The target is an LCCL domain-containing protein from Rhodobacterales bacteria, and the sequence used here may be just one domain of it. The binding site is made of loops that display aromatic, small and charged side chains. The binder is a nanobody, numbered sequentially along its chain and not by an antibody scheme.

Target sequence: MQQTTKSWLATGLCLGVLSIATSGDALASDLPDCPIQFAARGDAEPFSTEPFDCHCTAEARNLRGGYAYGSGPYDGISNICMVALHAGATGKDGGDVHVIPGPGLESYTGTLANGVFSADWEWPSQFGAFDVVPYPGN

Starting nanobody: QVQLVESGGGLVQVGGSLRLSCVVSGSDFENSLVGWYRQAPGKRREMVADILSTGKPFYAGSVKGRFTISRDNAKKTSYLQMNNVKPEDTGVYYCRLQGLRRYWGQGTQVTVSS

Computed backbone of the complex, before any changes:
Amino acid sequence: MQQTTKSWLATGLCLGVLSIATSGDALASDLPDCPIQFAARGDAEPFSTEPFDCHCTAEARNLRGGYAYGSGPYDGISNICMVALHAGATGKDGGDVHVIPGPGLESYTGTLANGVFSADWEWPSQFGAFDVVPYPGN
Amino acid sequence: QVQLVESGGGLVQVGGSLRLSCVVSGSDFENSLVGWYRQAPGKRREMVADILSTGKPFYAGSVKGRFTISRDNAKKTSYLQMNNVKPEDTGVYYCRLQGLRRYWGQGTQVTVSS
């Protein structure tokens, strides 16, 4: 009773905040932007192991240097959207991705993939690791 | 050519404080990760602190709460503030710049005496 009245009226009346969220209805194209670097997402250490979905743009790939480290899995310092291109989860124009956290490795080897050079990382890091695959809802 | 120059090392008493500086030239410092690593005699070089280009810091568990890493992008400089130092903090401290390529400084000695 209170829910239906408050939910509908508040949604309609909270247009300043929750109307921004109306652009986020149910469609995969409404995914939030990916964090620039995996390690820069807001999690305290240890990082969450829950997979998450997000959207990469071509512009996001180059923010903060746009570096990727590793060849699968990637070091958590890596730019998520550059990893998406390197791993083949997106093309150059970006797209929706599924990000899969994992434990950090002792080292990472860079390689050339999909037109992107990734770099080595040779020390155990506290940034965790991750892989990126295409978002399955597309 | 990229160069990293550490300074500020020296002798410090247990419980004391010391500030290290790393000045970087010839690089895209603003978009690079800067880190501080250390190596004690007979041990492997280990991470002490890293600071992302965004300014988000990360610390080894052994120094968390005691050390603070910072960066000044205008001066292309990173600082490591070492407080409440312990004997196990003794070693050579290296600045690391990581972009597509990795660069190291020559190191600065920190010796903690009782």
């Amino acid at each position: 009773m209170q829910q239906t009245t408050k939910s509908w009226l508040a949604t309609g009346l909270c247009l300043g905040v929750l109307s921004i969220a109306t652009s986020g209805d149910a469609l995969a194209s409404d995914l939030p932007d990916c964090p620039i670097q995996f390690a820069a997402r807001g999690d305290a250490e240890p990082f969450s192991t829950e997979p998450f979905d997000c959207h990469c743009t071509a512009e996001a790939r180059n923010l903060r240097g746009g570096y990727a480290y590793g060849s699968g899995p990637y070091d958590g310092i890596s730019n998520i959207c550059m990893v998406a291109l390197h791993a083949g989860a997106t093309g150059k124009d970006g797209g929706d991705v599924h990000v899969i956290p994992g434990p950090g490795l002792e080292s990472y080897t860079g390689t050339l993939a999909n037109g992107v050079f990734s770099a080595d990382w040779e020390w155990p890091s506290q940034f965790g690791a991750f892989d990126v695959v295409p978002y399955p809802g597309n | 050519q990229v160069q990293l120059v550490e300074s500020g090392g020296g002798l410090v008493q247990v419980g004391g404080s010391l500030r290290l500086s790393c000045v970087v030239s010839g690089s895209d410092f603003e978009n690079s990760l800067v880190g501080w690593y250390r190596q004690a005699p007979g041990k492997r070089r280990e991470m002490v602190a890293d600071i992302l280009s965004t300014g988000k810091p990360f610390y080894a568990g052994s120094v968390k709460g005691r050390f603070t890493i910072s960066r000044d992008n205008a001066k292309k400089t990173s600082y490591l503030q070492m407080n409440n130092v312990k004997p196990e903090d003794t070693g050579v401290y290296y600045c690391r710049l990581q972009g597509l390529r990795r660069y190291w400084g020559q190191g600065t000695q920190v010796t903690v005496s009782s």

Every structure described here, and every gain, loss or tie, is estimated by computation and not measured. Each round makes one or two substitutions in the template, the best design up to that point, and is compared with it.

## Round 1: Position 100

The binder's Leu100, in CDR3, rests against the target's Tyr67. What does Leu100 to Phe do?

It is predicted to strengthen binding, and Phe100 enters the template. The ring keeps Tyr67 and also reaches the target's Phe117, Ser118 and Ala119, so a broad, flat side chain probably covers this patch more fully. The gain comes even though the binder's Lys64 loses a salt bridge to the target's Glu45.

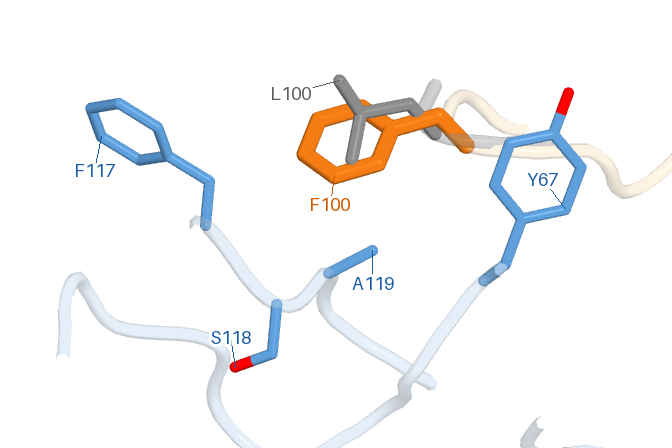
Leu100 to Phe beside the target's Tyr67, Phe117, Ser118 and Ala119, with the old side chain in gray, the new one in orange and target residues in blue. The close-ups each come from a single predicted structure, whose polar contacts are dashed; some don't hold up in repeat predictions, and the text doesn't count them.

## Round 2: Positions 57 and 100

The binder's Pro57, in CDR2, has no lasting contact with the target, while Phe100 covers the patch around the target's Tyr67. How does Pro57 to Thr fare together with Phe100 to Met?

The pair is expected to hurt and is dropped. Thr57 makes no steady contact either, and Met100 touches the same residues as the ring did. However, the binder's Leu52 loses the target's Ile77, and its Lys56 loses a hydrogen bond to the backbone of the target's Arg41. Removing proline may loosen CDR2, or methionine may fit less snugly, and the two effects cannot be separated.

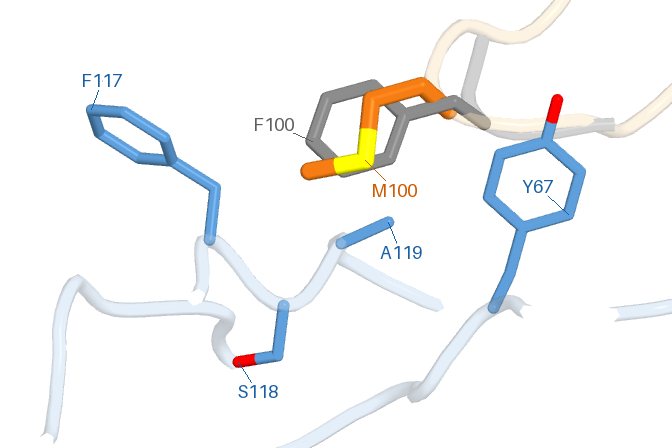
Phe100 to Met, with the target's Tyr67, Phe117, Ser118 and Ala119.

## Round 3: Position 53

Ser53, in the binder's CDR2, only grazes the target's Gln37 and Arg64. What follows from Ser53 to Asn?

The substitution is predicted to be deleterious, so serine stays. Asn53 settles against Arg64, but the binder's Leu52 loses the target's Phe127, and Lys56 again loses its bond to Arg41. The larger side chain may gain its own contact by displacing its neighbors.

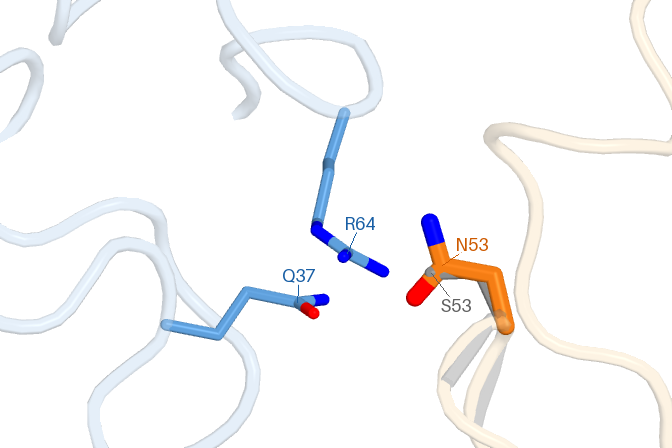
Ser53 to Asn, with the target's Gln37 and Arg64.

## Round 4: Positions 98 and 100

In CDR3, the binder's Gln98 lies against the target's Tyr69 and Trp121, close to Phe100 on the Tyr67 patch. What happens with Gln98 to His plus Phe100 to Ile?

Binding is predicted to weaken sharply, and neither is kept. The variant has no reliable placement on the target, so there are no contacts to interpret. Either a rigid ring at 98 or a branched chain at 100 could be responsible.

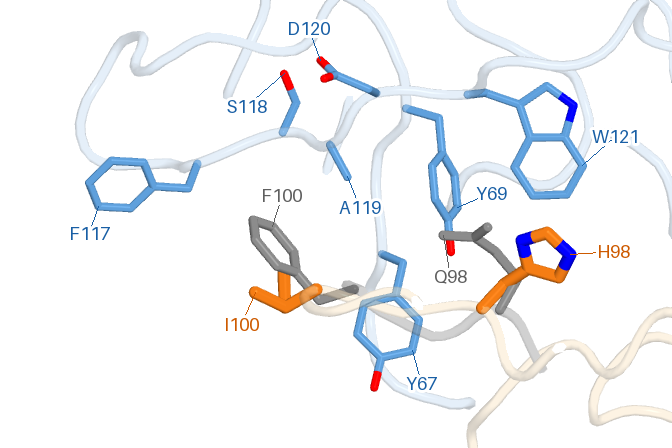
Gln98 to His and Phe100 to Ile, with target residues including Tyr67, Tyr69, Phe117 and Trp121.

## Round 5: Position 102

The binder's Arg102, in CDR3, forms a salt bridge with the target's Glu122. What comes of reversing its charge with Arg102 to Glu?

This is expected to help, and Glu102 joins the template. The salt bridge gives way to a hydrogen bond with the target's Trp123, a residue the binder's framework already leans on. Exposed salt bridges often contribute little because water competes for both partners, so the new bond may be worth more.

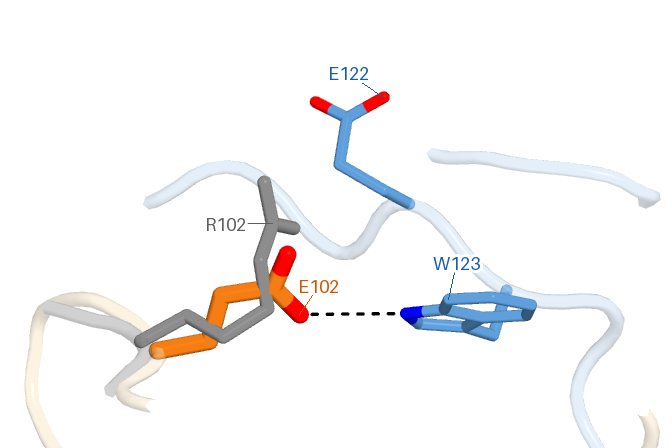
Arg102 to Glu, with the target's Glu122 and Trp123.

## Round 6: Position 52

The binder's Leu52, in CDR2, sits among the target's Ala39, Ala40, Ile77 and Phe127. What is the effect of Leu52 to Ala?

It is predicted to be strongly deleterious, and leucine remains. No dependable binding pose emerges. A lone methyl group may leave too much empty space in this nonpolar part of the interface.

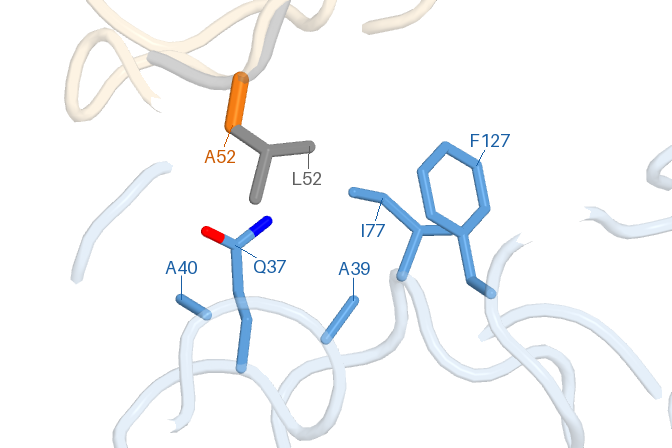
Leu52 to Ala, with the target's Gln37, Ala39, Ala40, Ile77 and Phe127.

## Round 7: Position 98

The binder's Gln98 still lies against the target's Tyr69 and Trp121. How does Gln98 to Glu, similar in shape but charged, compare?

It is expected to hurt badly and is discarded. The variant cannot be placed on the target with confidence. A negative charge is probably costly here, since the aromatic rings would shield it from water and the target's acidic Asp120 is nearby.

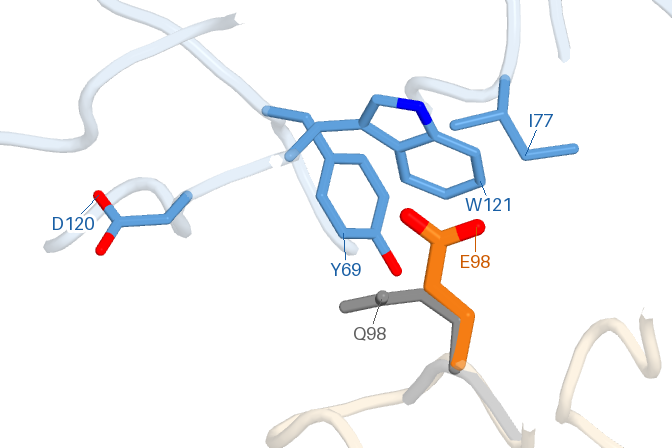
Gln98 to Glu, with the target's Tyr69, Ile77, Asp120 and Trp121.

## Round 8: Positions 54 and 98

The binder's Thr54, in CDR2, touches the target's Arg64, and Gln98 touches Tyr69 and Trp121. What do Thr54 to Asn and Gln98 to Lys do together?

They are predicted to be beneficial, and both pass into the template. Asn54 keeps the contact with Arg64. Lys98 keeps both rings and adds a hydrogen bond to the backbone of the target's Asp120. Lysine can lay its carbon chain along aromatic surfaces while its tip donates a bond, which plausibly explains the gain, although Asn54 may share the credit.

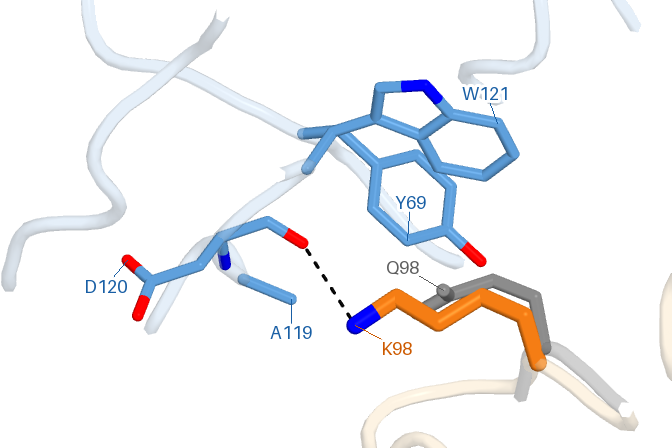
Gln98 to Lys, with the target's Tyr69, Ala119, Asp120 and Trp121.

## Round 9: Position 56

Lys56, in the binder's CDR2, hydrogen bonds to the backbone of the target's Ala39, Arg41 and Asp43. Where does Lys56 to Tyr lead?

A large weakening of binding is predicted, so lysine is retained. Tyr56 bonds to the backbone of the target's Ala44 instead. The binder's Leu52 also loses Ala39, and its Phe58 loses the target's Glu45 and Phe47. Lysine's ammonium group can serve several backbone carbonyls at once, which a hydroxyl on a stiff ring probably cannot imitate.

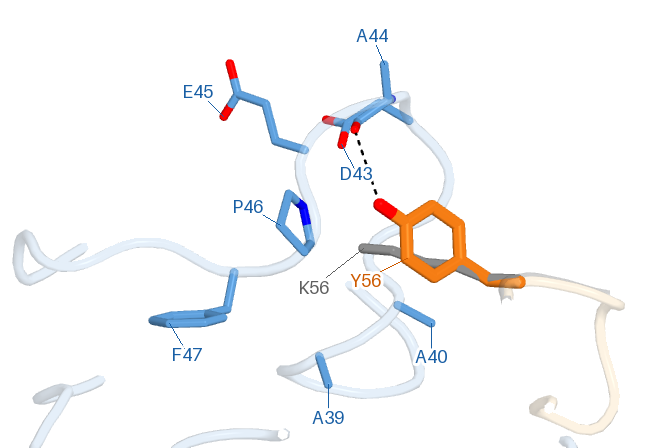
Lys56 to Tyr, with target residues including Ala39, Asp43, Ala44, Glu45 and Phe47.

## Round 10: Positions 50 and 52

In CDR2, the binder's Asp50 contacts the target's Phe127, and Leu52 contacts Ala39, Ala40, Ile77 and Phe127. What results from Asp50 to Thr with Leu52 to Ile?

The combination is expected to hurt considerably and is set aside. Thr50 still meets Phe127, but Ile52 keeps only Ala40. Isoleucine's different shape may fit poorly, though the loss of aspartate could matter as much.

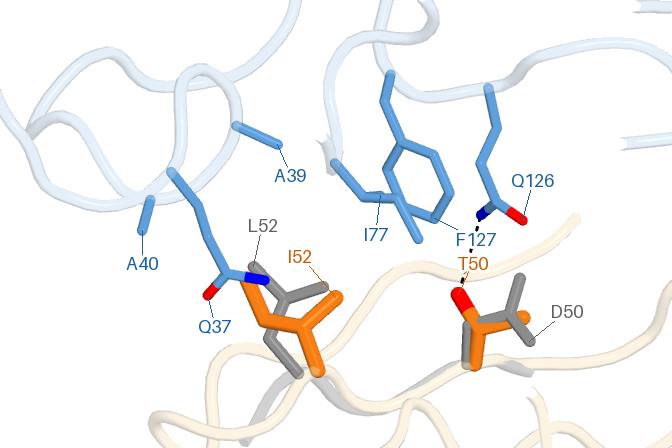
Asp50 to Thr and Leu52 to Ile, with target residues including Ala39, Ala40, Ile77 and Phe127.

## Round 11: Position 52

The binder's Leu52 remains among the target's Ala39, Ala40, Ile77 and Phe127. How does Leu52 to Thr turn out?

It is predicted to be roughly neutral, and the template keeps leucine. Thr52 only brushes Ala40 and Ile77, the binder's Leu33 loses Ile77, and Lys56 loses its bond to Arg41. The contacts do not explain why this costs so little. The tie also warns against blaming round 10 on lost packing at position 52 alone.

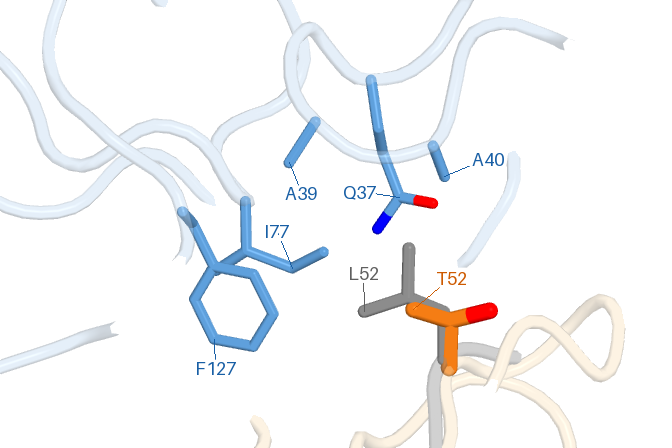
Leu52 to Thr, with the target's Gln37, Ala39, Ala40, Ile77 and Phe127.

## Round 12: Position 98

The binder's Lys98 lies along the target's Tyr69 and Trp121 and bonds to the backbone of Asp120. What does Lys98 to Met change?

It is predicted to weaken binding greatly, so Lys98 stays. Met98 preserves the aromatic contacts, and the binder's Arg96 even gains one with the target's Trp123, but the bond to Asp120 is gone. Packing alone seems insufficient. A flexible chain ending in a hydrogen bond donor, as in glutamine or lysine, appears to suit this spot.

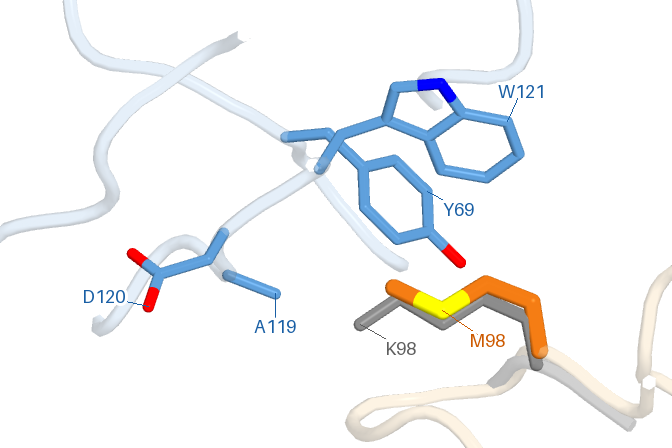
Lys98 to Met, with the target's Tyr69, Ala119, Asp120 and Trp121.

## Round 13: Position 59

The binder's Tyr59, at the end of CDR2, makes only glancing contact with the target's Gln126. What is the result of Tyr59 to Phe?

Little difference in binding is expected, and the template is unchanged. Phe59 skims Gln126 in the same way, which suggests that the hydroxyl does little for the interface.

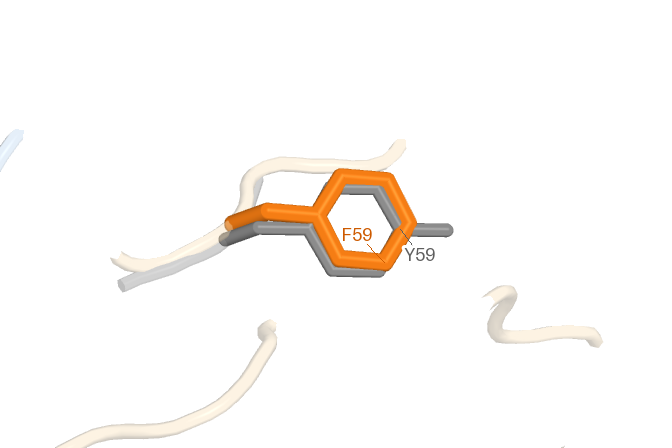
Tyr59 to Phe, with no target residue near enough to be drawn.

## Round 14: Positions 53 and 100

The binder's Ser53 lightly touches the target's Gln37 and Arg64, while Phe100 spans Tyr67, Phe117, Ser118 and Ala119. How do Ser53 to Asn and Phe100 to Ile fare as a pair?

They are predicted to be highly deleterious and are not adopted. Asn53 again rests on Arg64, and Ile100 reaches only Tyr67. Asn53 alone carried a smaller penalty on an earlier template, so the reduced coverage at position 100 probably adds to the loss.

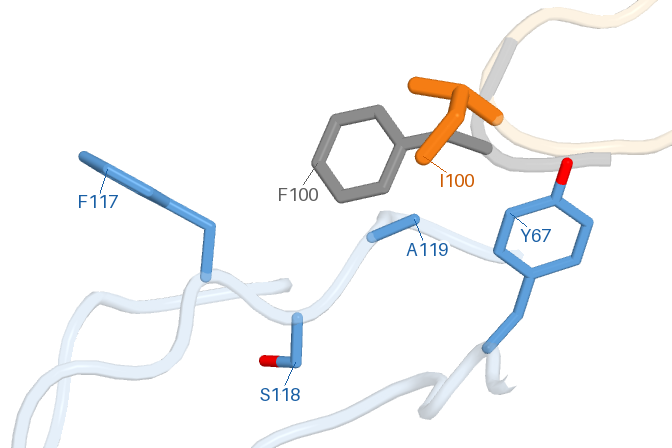
Phe100 to Ile, with the target's Tyr67, Phe117, Ser118 and Ala119.

## Round 15: Position 54

The binder's Asn54 sits against the target's Arg64. What happens with Asn54 to Lys?

This is expected to hurt severely, and asparagine is kept. The modelling yields no trustworthy pose. Threonine and asparagine are both short and uncharged, whereas lysine may crowd Arg64 and repel its positive charge.

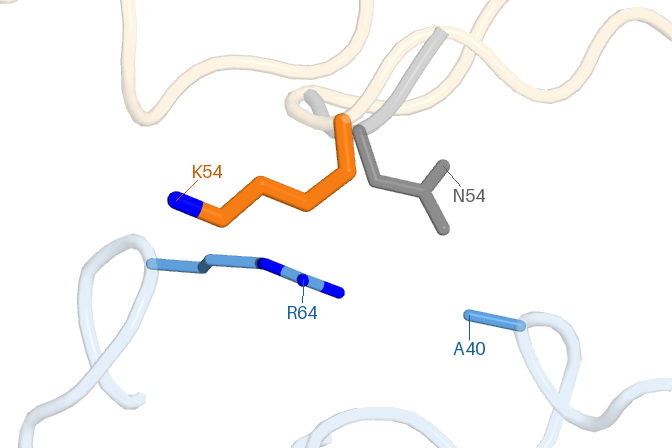
Asn54 to Lys, with the target's Ala40 and Arg64.

## Round 16: Positions 28 and 100

The binder's Asp28, in CDR1, just brushes the target's Tyr67, at the edge of the patch under Phe100. What do Asp28 to His and Phe100 to His bring?

Together they are predicted to weaken binding, and both are left out. His28 has no lasting contact, while His100 keeps Tyr67 and Ala119 but loses Phe117 and Ser118. The smaller, more polar ring may cover the patch less well, though position 28 could also contribute.

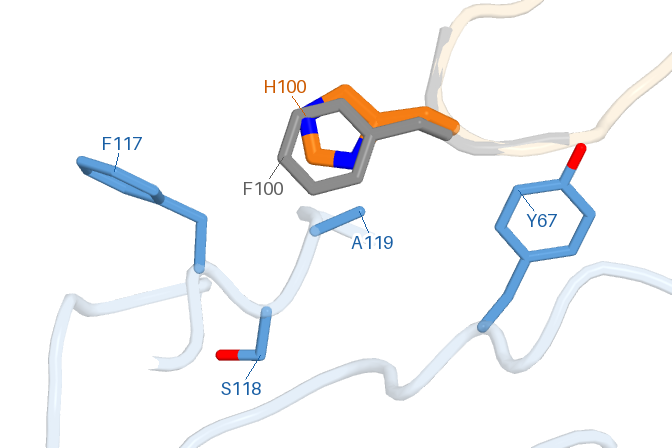
Phe100 to His, with the target's Tyr67, Phe117, Ser118 and Ala119.

## What this target asks of a binder

The best design overall is the one from round 8, which carries Thr54 to Asn, Gln98 to Lys, Leu100 to Phe and Arg102 to Glu. It is predicted to bind much more strongly than the starting nanobody, and its interface is modelled with confidence.

Final nanobody: QVQLVESGGGLVQVGGSLRLSCVVSGSDFENSLVGWYRQAPGKRREMVADILSNGKPFYAGSVKGRFTISRDNAKKTSYLQMNNVKPEDTGVYYCRLKGFREYWGQGTQVTVSS

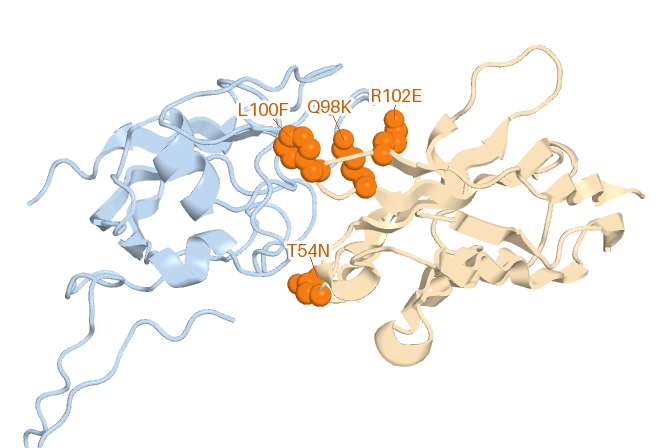
The whole final complex, with the target in pale blue, the binder in pale orange and the side chains that differ from the start as orange spheres.

In the binder's CDR3, the predictions favor a large, nonpolar ring at 100 to cover the target's Tyr67 and Phe117 through Ala119. At 98 they favor lysine, which packs on Tyr69 and Trp121 while bonding to the Asp120 backbone. At 102 they prefer glutamate bonded to Trp123 over arginine paired with Glu122.

In CDR2, they favor lysine at 56 to hold the backbone of the target's Ala39, Arg41 and Asp43, serine at 53, and a short, uncharged polar residue at 54 beside the target's Arg64. Position 52 accepts leucine or threonine, and 59 accepts tyrosine or phenylalanine.

Other contacts are present at both start and finish, though never tested by substitution. The binder's Leu33 and Phe58 pack on the target's Phe127, its Gly99 backbone bonds to Tyr69, and its framework residues Tyr37, Arg45 and Trp104 gather around Trp123.

The predictions argue against alanine at 52, asparagine at 53, lysine at 54, tyrosine at 56, and glutamate or methionine at 98. They also disfavor replacing Phe100 with methionine, isoleucine or histidine, though less certainly, because each was tried only alongside another substitution.